# An antibody Fv against the tail of DNA phosphorothioation-associated protein 4

A tyrosine ends the target chain, DNA phosphorothioation-associated protein 4, and in the starting model its ring lies between the binder's heavy chain (HC) and light chain (LC). Every statement about binding here rests on computed structures and outcomes, not on experiments.

Target: MIDRVRKPEKFEGLLKQLKEEEKIFSSYKDILIFAACLAKSRQVREPFLKSSEPIPLHIFSGEFDMAVINAIAITEQNDYEIQFLSEENQERKIMIFEEYAAAGLQIIEDEVLSRGKSVLESFIELLADEEADKNLLGDISSLAY

Starting design: VH: EVQLVESGGGLVQPGGSLRLSCAASEFTVRIYYMSWVRQAPGKGLEWVSVILANGKIYYADSVKGRFTISRDSSKNTLYLQMNSLRAEDTAVYYCARGRHGRPFDYWGQGTLVTVSS VL: DIQMTQPPSPLFASVGDRVTITCRASQSISDSLAWYQQKPGKAPKLLIYKASNLHSGVPSRFSGSGSETEFTLTISSLQPDDFATYYCQQYKSYPLTFGQGTKVEIK

Co-folded model of the target and the binder:
Amino acid sequence: MIDRVRKPEKFEGLLKQLKEEEKIFSSYKDILIFAACLAKSRQVREPFLKSSEPIPLHIFSGEFDMAVINAIAITEQNDYEIQFLSEENQERKIMIFEEYAAAGLQIIEDEVLSRGKSVLESFIELLADEEADKNLLGDISSLAY
Amino acid sequence: EVQLVESGGGLVQPGGSLRLSCAASEFTVRIYYMSWVRQAPGKGLEWVSVILANGKIYYADSVKGRFTISRDSSKNTLYLQMNSLRAEDTAVYYCARGRHGRPFDYWGQGTLVTVSS
Amino acid sequence: DIQMTQPPSPLFASVGDRVTITCRASQSISDSLAWYQQKPGKAPKLLIYKASNLHSGVPSRFSGSGSETEFTLTISSLQPDDFATYYCQQYKSYPLTFGQGTKVEIK
Repeated sequence: MIDRVRKPEKFEGLLKQLKEEEKIFSSYKDILIFAACLAKSRQVREPFLKSSEPIPLHIFSGEFDMAVINAIAITEQNDYEIQFLSEENQERKIMIFEEYAAAGLQIIEDEVLSRGKSVLESFIELLADEEADKNLLGDISSLAY
Repeated sequence: EVQLVESGGGLVQPGGSLRLSCAASEFTVRIYYMSWVRQAPGKGLEWVSVILANGKIYYADSVKGRFTISRDSSKNTLYLQMNSLRAEDTAVYYCARGRHGRPFDYWGQGTLVTVSS
Repeated sequence: DIQMTQPPSPLFASVGDRVTITCRASQSISDSLAWYQQKPGKAPKLLIYKASNLHSGVPSRFSGSGSETEFTLTISSLQPDDFATYYCQQYKSYPLTFGQGTKVEIK
């Protein structure tokens, strides 16, 4: 039984920066939740092999955290089967979340940190862009983009 | 600042081949949608091909079977291999970035391909 | 294939004018429509996406409206920098298609 959520070693510096230096997030868990939602909205998912110190799964104990993880997992199956959310599928569910979070961290690095302006300003612009782009129901339609 | 720089254009005879490159900086090509769009002299814009983040590829009918889009993540570069070139392929070829829900948000400067005898 | 139709070029206007450019799709594209500005010898620049969303860095005098098959780009007060060719483009389905362009020229 999986009891931890991995985070990519590649982004350990980014995670530390967002939480400890810029203080935009108060926890690594919240960064991963945000990153996974961002990547899901962009339809981007990235596997990774090397992980840093994982986060105990019980840290994701809030109703919102588990709702996000479950929602990402069930929409990934394209048939919305509720039984996929059972404990027998927990390892696969967590792996899907981890891969979306990894892709989301890459988006944040590209669009927030690589801009040559303040991190906070760039992050605000990203949030404004994502609010304008909200189209989760459109993600399951046959859109070209 | 996001930049896309195309290269590899030039003069080529009908039936010839040419490979275009688009070097990307300040973003990761693999996690975006990458397209080629062309514009014949004095004409409008025509979409040529796209490679999506998940690797799915689409082509315009006019180039299908003759052109091949690809990318190299290690070089952060997009390519267009053009074979069996025709006079009607003469155009400026632009590299363009997009993402789900927002097409062609950044464009390169273009590279000119001229197909004539 | 979805054909995109724009009005005949050129459209003549003066600085300060309110300019409207229309675009019609041959079938519904919902709101999956973008507008681009292109100046001679330059690459296009994205202005509007999803029919009405202003792209980052685009002046607020630009706006977009419409859905399904009928779309409009509006420039509320034309500036000297706005004399250019404007293209609409659908991204609902492949192949991606552009309108033929509408050139805004000085009157």

Numbering is sequential along each chain, with no antibody scheme. Binder residues carry HC or LC; unprefixed residues, such as Tyr145, are the target's. Each candidate is built on the working design, the best so far.

## Around the target's tail

With HC tyrosine 33 to asparagine, HC arginine 102 to lysine and LC tyrosine 91 to phenylalanine, predicted association improves. HC Asn33 still rests against Tyr145, while LC Phe91 gives up a backbone hydrogen bond there and adds nonpolar contact with Leu143. HC Lys102 keeps the salt bridge to Asp129 but not Asp133, and HC His100 gains a bond to the Tyr145 backbone. A better fit around the tail may outweigh the losses. All three edits carry forward.

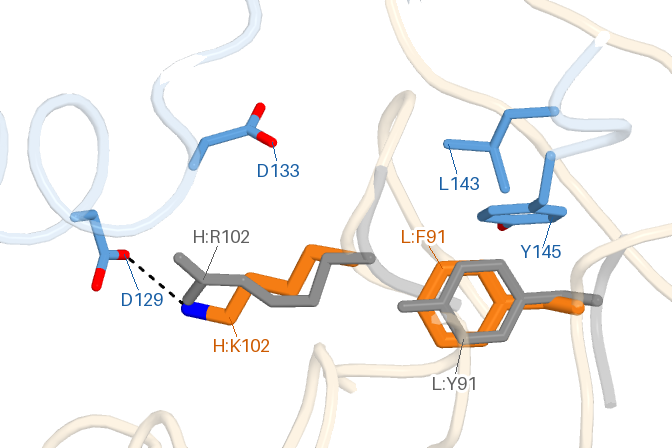
LC tyrosine 91 to phenylalanine and HC arginine 102 to lysine, old side chains gray and new orange, with target Asp129, Asp133, Leu143 and Tyr145 blue. Only one of the repeated predictions is pictured each time, with dashes for its possible hydrogen bonds; the text follows the consensus of the predictions, so the two can differ.

Entry note: the candidate with HC leucine 52 to glycine and HC proline 103 to leucine is predicted to bind far less tightly than the working design. The proline lay against Tyr145 and the old leucine grazed Ala144. No reliable pose emerges, perhaps because both edits loosen their loops.

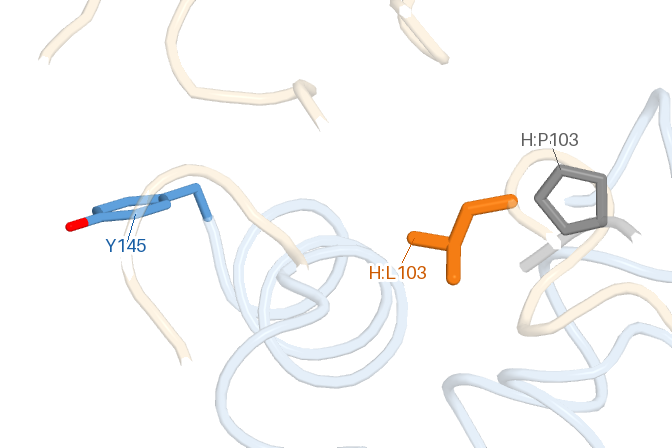
HC proline 103 to leucine, beside Tyr145.

## The heavy-chain loops

Against the working design, HC phenylalanine 27 to glycine, HC isoleucine 31 to threonine and HC arginine 99 to asparagine sharply lower predicted affinity. The old side chains supplied, respectively, contact with Asp110, packing around Val44 and Ile107, and salt bridges to Glu130 and Asp133. The candidate cannot be placed confidently, plausibly because nonpolar surface and charge pairing go together.

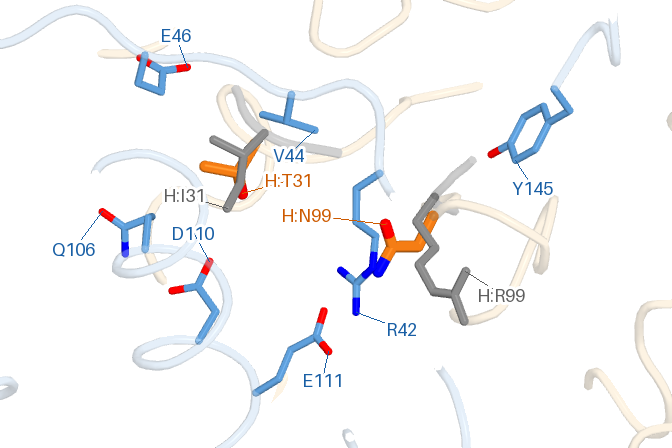
HC isoleucine 31 to threonine and HC arginine 99 to asparagine, overlaid on the earlier pose near Arg42, Val44 and Gln106.

With HC glycine 101 to aspartate, HC phenylalanine 104 to arginine and LC lysine 92 to tyrosine, modelled association deteriorates greatly. HC Gly101 and LC Lys92 held Tyr145 and Ala144 backbone to backbone, and HC Phe104 brushed Tyr145. The new arrangement is uncertain; added charges may be costly so close to the tail.

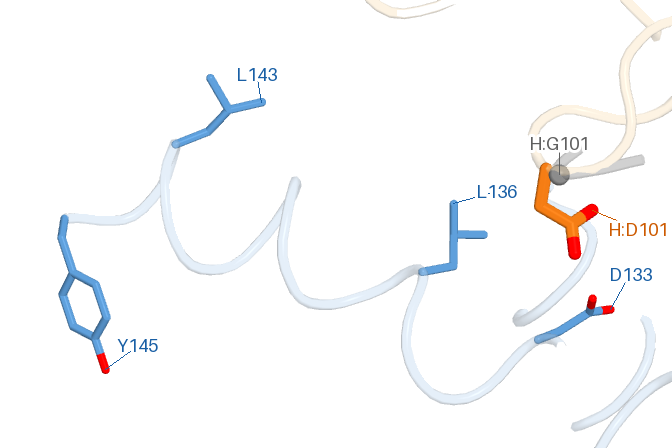
HC glycine 101 to aspartate, near Asp133, Leu143 and Tyr145.

The candidate with HC glycine 98 to proline and HC arginine 99 to phenylalanine is expected to bind much less tightly. It finds no dependable pose. Phenylalanine cannot replace the arginine's salt bridges, and proline may distort CDR-H3 where glycine skimmed Tyr145.

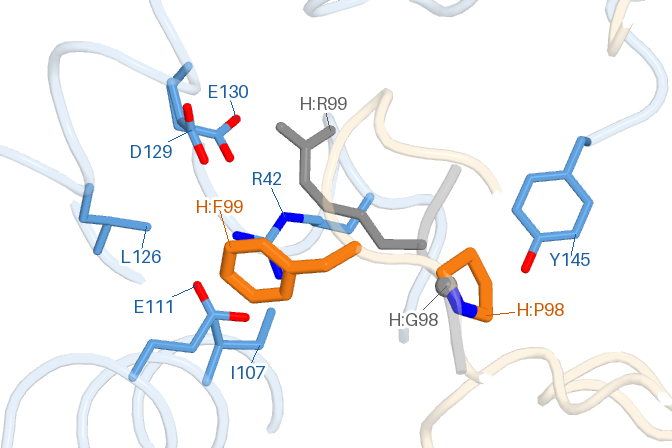
HC glycine 98 to proline and HC arginine 99 to phenylalanine, overlaid on the earlier pose near Arg42, Glu130 and Tyr145.

From the same baseline, HC alanine 53 to tyrosine, HC proline 103 to tryptophan and LC lysine 92 to isoleucine greatly lower computed affinity. The original residues met Val44, Tyr145 and Ala144, respectively. The new contacts are unresolved, but large rings may not fit where compact side chains sat.

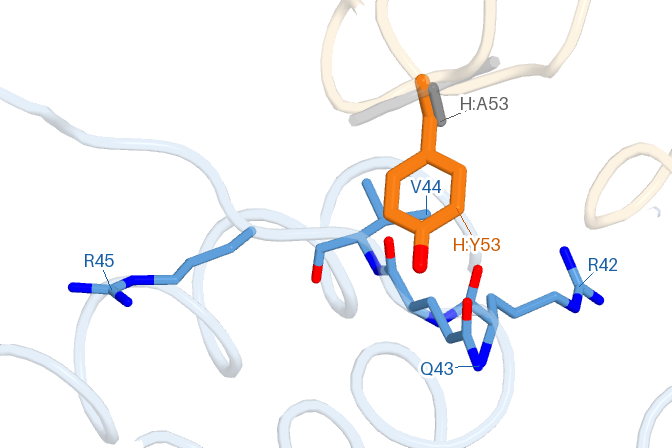
HC alanine 53 to tyrosine, overlaid on the earlier pose near Gln43 and Val44.

## Leu143, Tyr145 and their neighbors

With HC glycine 101 to tyrosine, LC serine 32 to valine and LC asparagine 53 to serine, predicted association deteriorates sharply. HC Tyr101 and LC Val32 both reach Leu143, but HC His100 and LC Phe91 lose it. The glycine's backbone bond to Tyr145 disappears, and LC Ser53 only grazes Ala132. New bulk appears to displace more useful contacts.

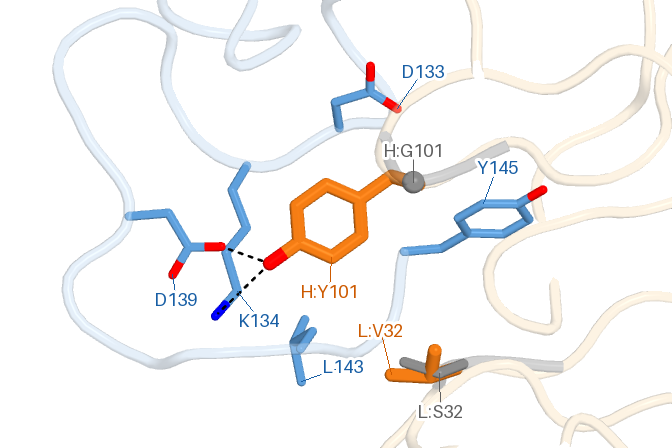
HC glycine 101 to tyrosine and LC serine 32 to valine, near Asp133, Leu143 and Tyr145.

Entry note: the candidate with HC arginine 30 to asparagine and HC histidine 100 to serine is predicted to bind less tightly. HC Asn30 forfeits the salt bridge to Glu46. HC Ser100 preserves the hydrogen bonds to Gln43 and Tyr145 but no longer packs against them or Leu143, suggesting that a hydroxyl does only part of the ring's work.

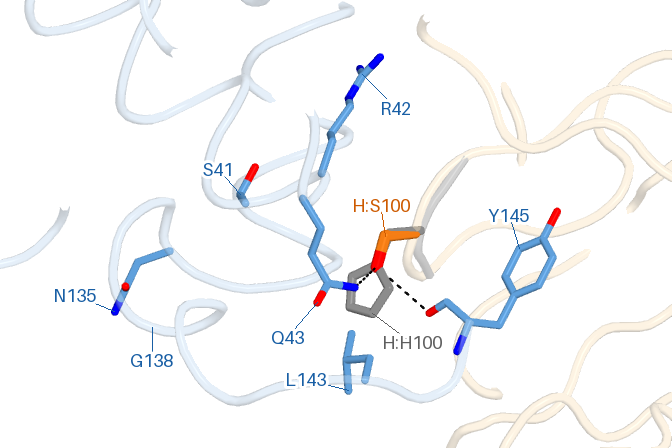
HC histidine 100 to serine, near Arg42, Gln43, Leu143 and Tyr145.

Relative to the working design, HC asparagine 33 to arginine and HC valine 50 to alanine lower modelled affinity. Both positions lose touch with Tyr145, as does HC His100. Since tyrosine and asparagine each make this contact from HC position 33, arginine's charge or the space left by valine seems a likelier cause than bulk alone.

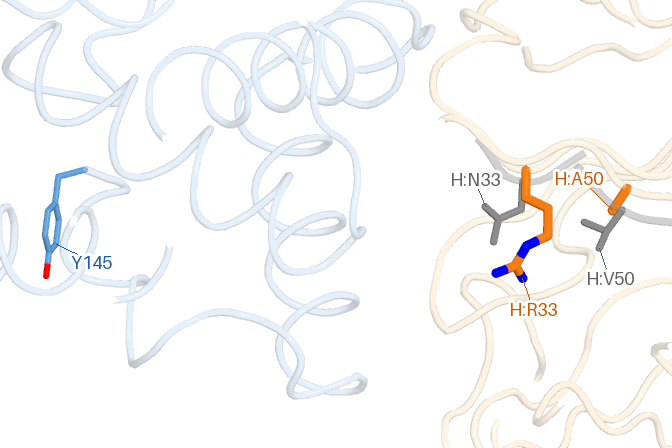
HC asparagine 33 to arginine and HC valine 50 to alanine, beside Tyr145.

With HC phenylalanine 104 to arginine, LC tyrosine 49 to methionine and LC phenylalanine 91 to methionine, computed association deteriorates. LC Met49, in the framework, lacks the hydrogen bond to Asp129, and LC Met91 keeps Tyr145 but drops Leu143. HC Arg104 makes no lasting contact, and CDR-H3 loses its bonds to the Tyr145 backbone. The aromatic rings may help shape this pocket.

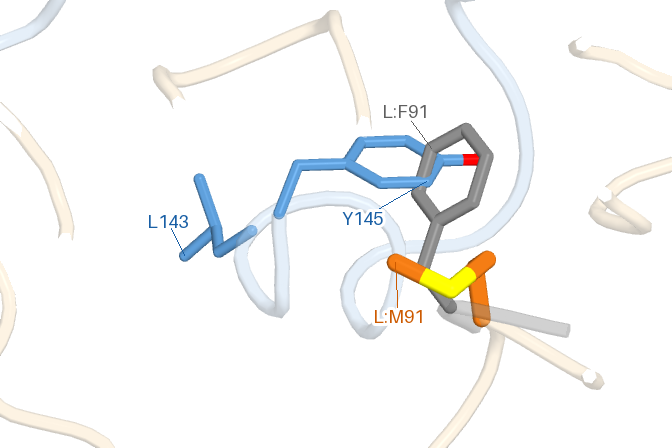
LC phenylalanine 91 to methionine, beside Leu143 and Tyr145.

The candidate with HC phenylalanine 27 to histidine and HC histidine 100 to glutamine is expected to bind far less tightly. Packing against Asp110 fades to a light touch at HC His27. HC Gln100 meets Ile140 and Tyr145 but leaves Arg42 and Gln43, apparently breaking a link between that segment and the tail.

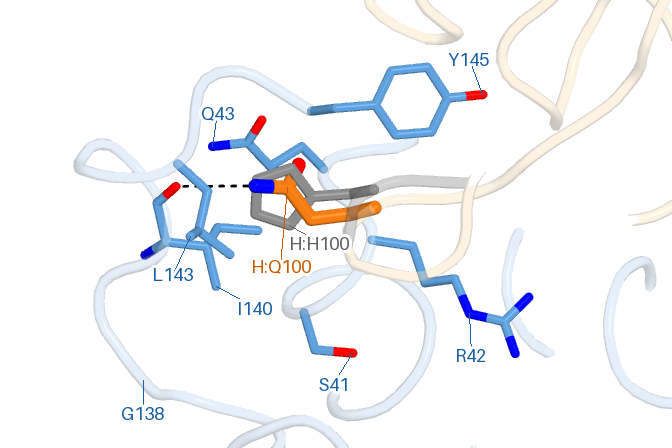
HC histidine 100 to glutamine, near Arg42, Gln43, Ile140 and Tyr145.

## The rim and the acidic helices

With the working design as baseline, HC glutamate 26 to asparagine and HC alanine 53 to proline raise predicted affinity. The contacts hardly explain it: HC Asn26 still grazes Asp110, now also Ser114, and HC Pro53 meets Val44 as alanine did. Less repulsion near Asp110 or a stiffer CDR-H2 could contribute. Both edits carry forward.

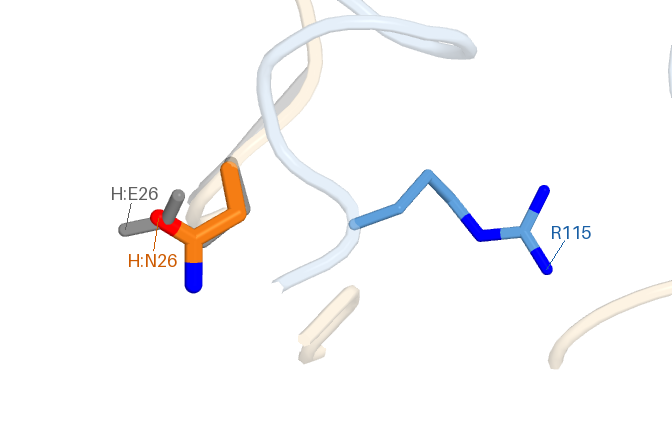
HC glutamate 26 to asparagine, near Arg115.

With HC tyrosine 32 to leucine and HC arginine 97 to glutamine, modelled association deteriorates severely. No trustworthy pose remains. Leucine cannot make the tyrosine's hydrogen bond to Glu111, and the arginine, which scarcely met Tyr145, may have supported the loop.

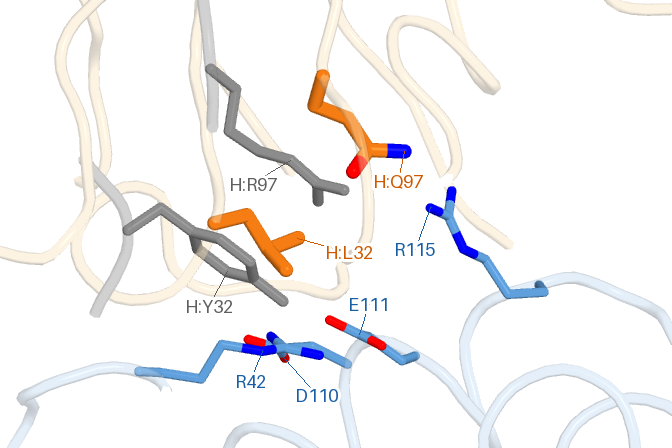
HC tyrosine 32 to leucine and HC arginine 97 to glutamine, near Asp110 and Glu111.

Entry note: the candidate with HC lysine 56 to asparagine, HC aspartate 105 to asparagine and LC serine 32 to glycine is predicted to bind more tightly. Before and after, neither HC position holds the target, and LC position 32 only brushes Leu143. The benefit seems indirect: HC Tyr32 now packs against Glu111, while LC Tyr49 and LC Lys50 gain hydrogen bonds to Asp133. All three edits carry forward.

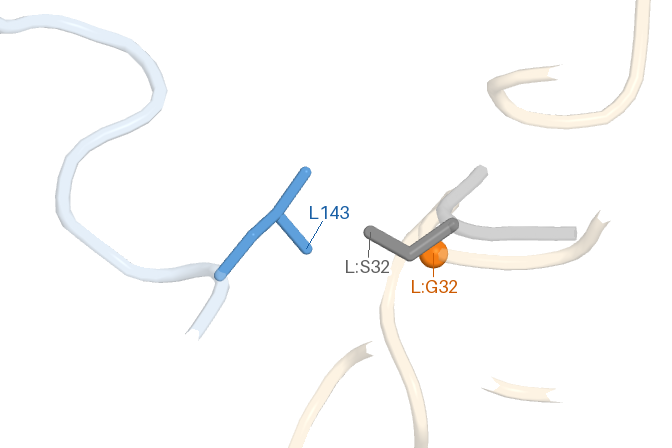
LC serine 32 to glycine, beside Leu143.

Against this working design, HC tyrosine 32 to arginine, HC histidine 100 to arginine and LC lysine 92 to tyrosine greatly lower expected affinity. The old residues engaged Glu111, Arg42, Gln43 and the tail from Ser142 onward; their replacements cannot be placed reliably. Repulsion between HC Arg100 and Arg42 is one possible cause.

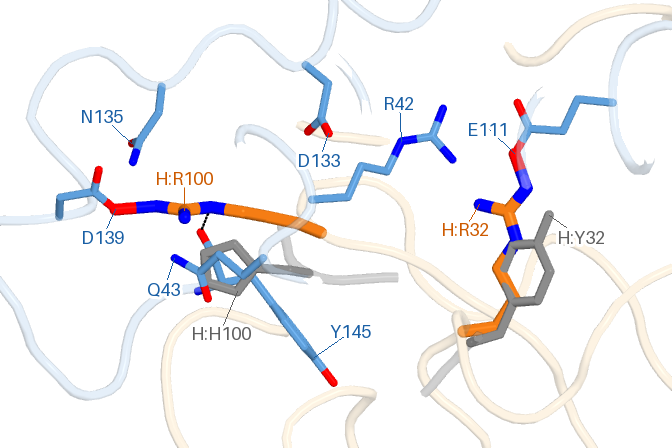
HC histidine 100 to arginine and HC tyrosine 32 to arginine, near Arg42, Gln43, Glu111 and Tyr145.

## The whole interface

The best design, predicted to bind far better than the start, carries HC Asn26, Asn33, Pro53, Asn56, Lys102 and Asn105, together with LC Gly32 and LC Phe91.

Final design: VH: EVQLVESGGGLVQPGGSLRLSCAASNFTVRIYNMSWVRQAPGKGLEWVSVILPNGNIYYADSVKGRFTISRDSSKNTLYLQMNSLRAEDTAVYYCARGRHGKPFNYWGQGTLVTVSS VL: DIQMTQPPSPLFASVGDRVTITCRASQSISDGLAWYQQKPGKAPKLLIYKASNLHSGVPSRFSGSGSETEFTLTISSLQPDDFATYYCQQFKSYPLTFGQGTKVEIK

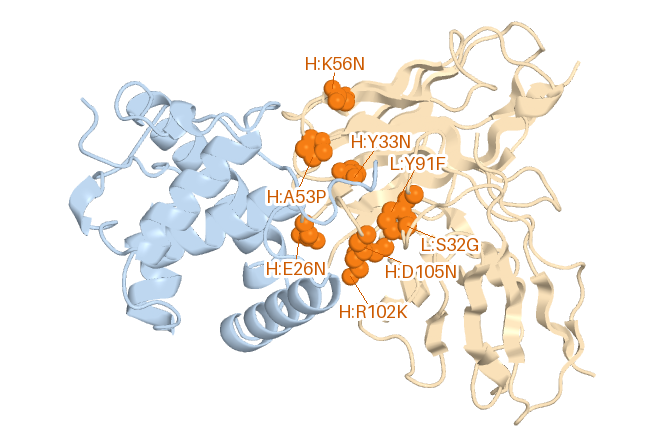
The final complex, target pale blue and binder pale orange, with side chains that differ from the start as orange spheres.

No edit is tested alone, so preferences at single positions are inferences. Above all, the predictions favor a snug, uncharged pocket for Tyr145: compact HC Asn33 and HC Pro103, aromatic HC Phe104, LC Phe91 and LC Tyr94, and aliphatic LC Leu96. HC Gly101 and LC Lys92 hold the tail's backbone, while the polar ring of HC His100 links it to Arg42 and Gln43.

Around that pocket, they favor positive charges and hydrogen-bond donors facing the target's acids: HC Arg30 at Glu46, HC Thr28 at Asp110, HC Tyr32 at Glu111, and HC Arg99, HC Lys102 and LC Tyr49 along the Asp129 helix. Nonpolar HC Ile31 and HC Pro53 suit Val44.

They disfavor bulk at HC positions 53, 101 and 103, new charges beside Tyr145, replacement of HC His100, and loss of HC Arg30 or HC Arg99. Predicted gains come with edits that keep the pocket's packing or adjust its outskirts.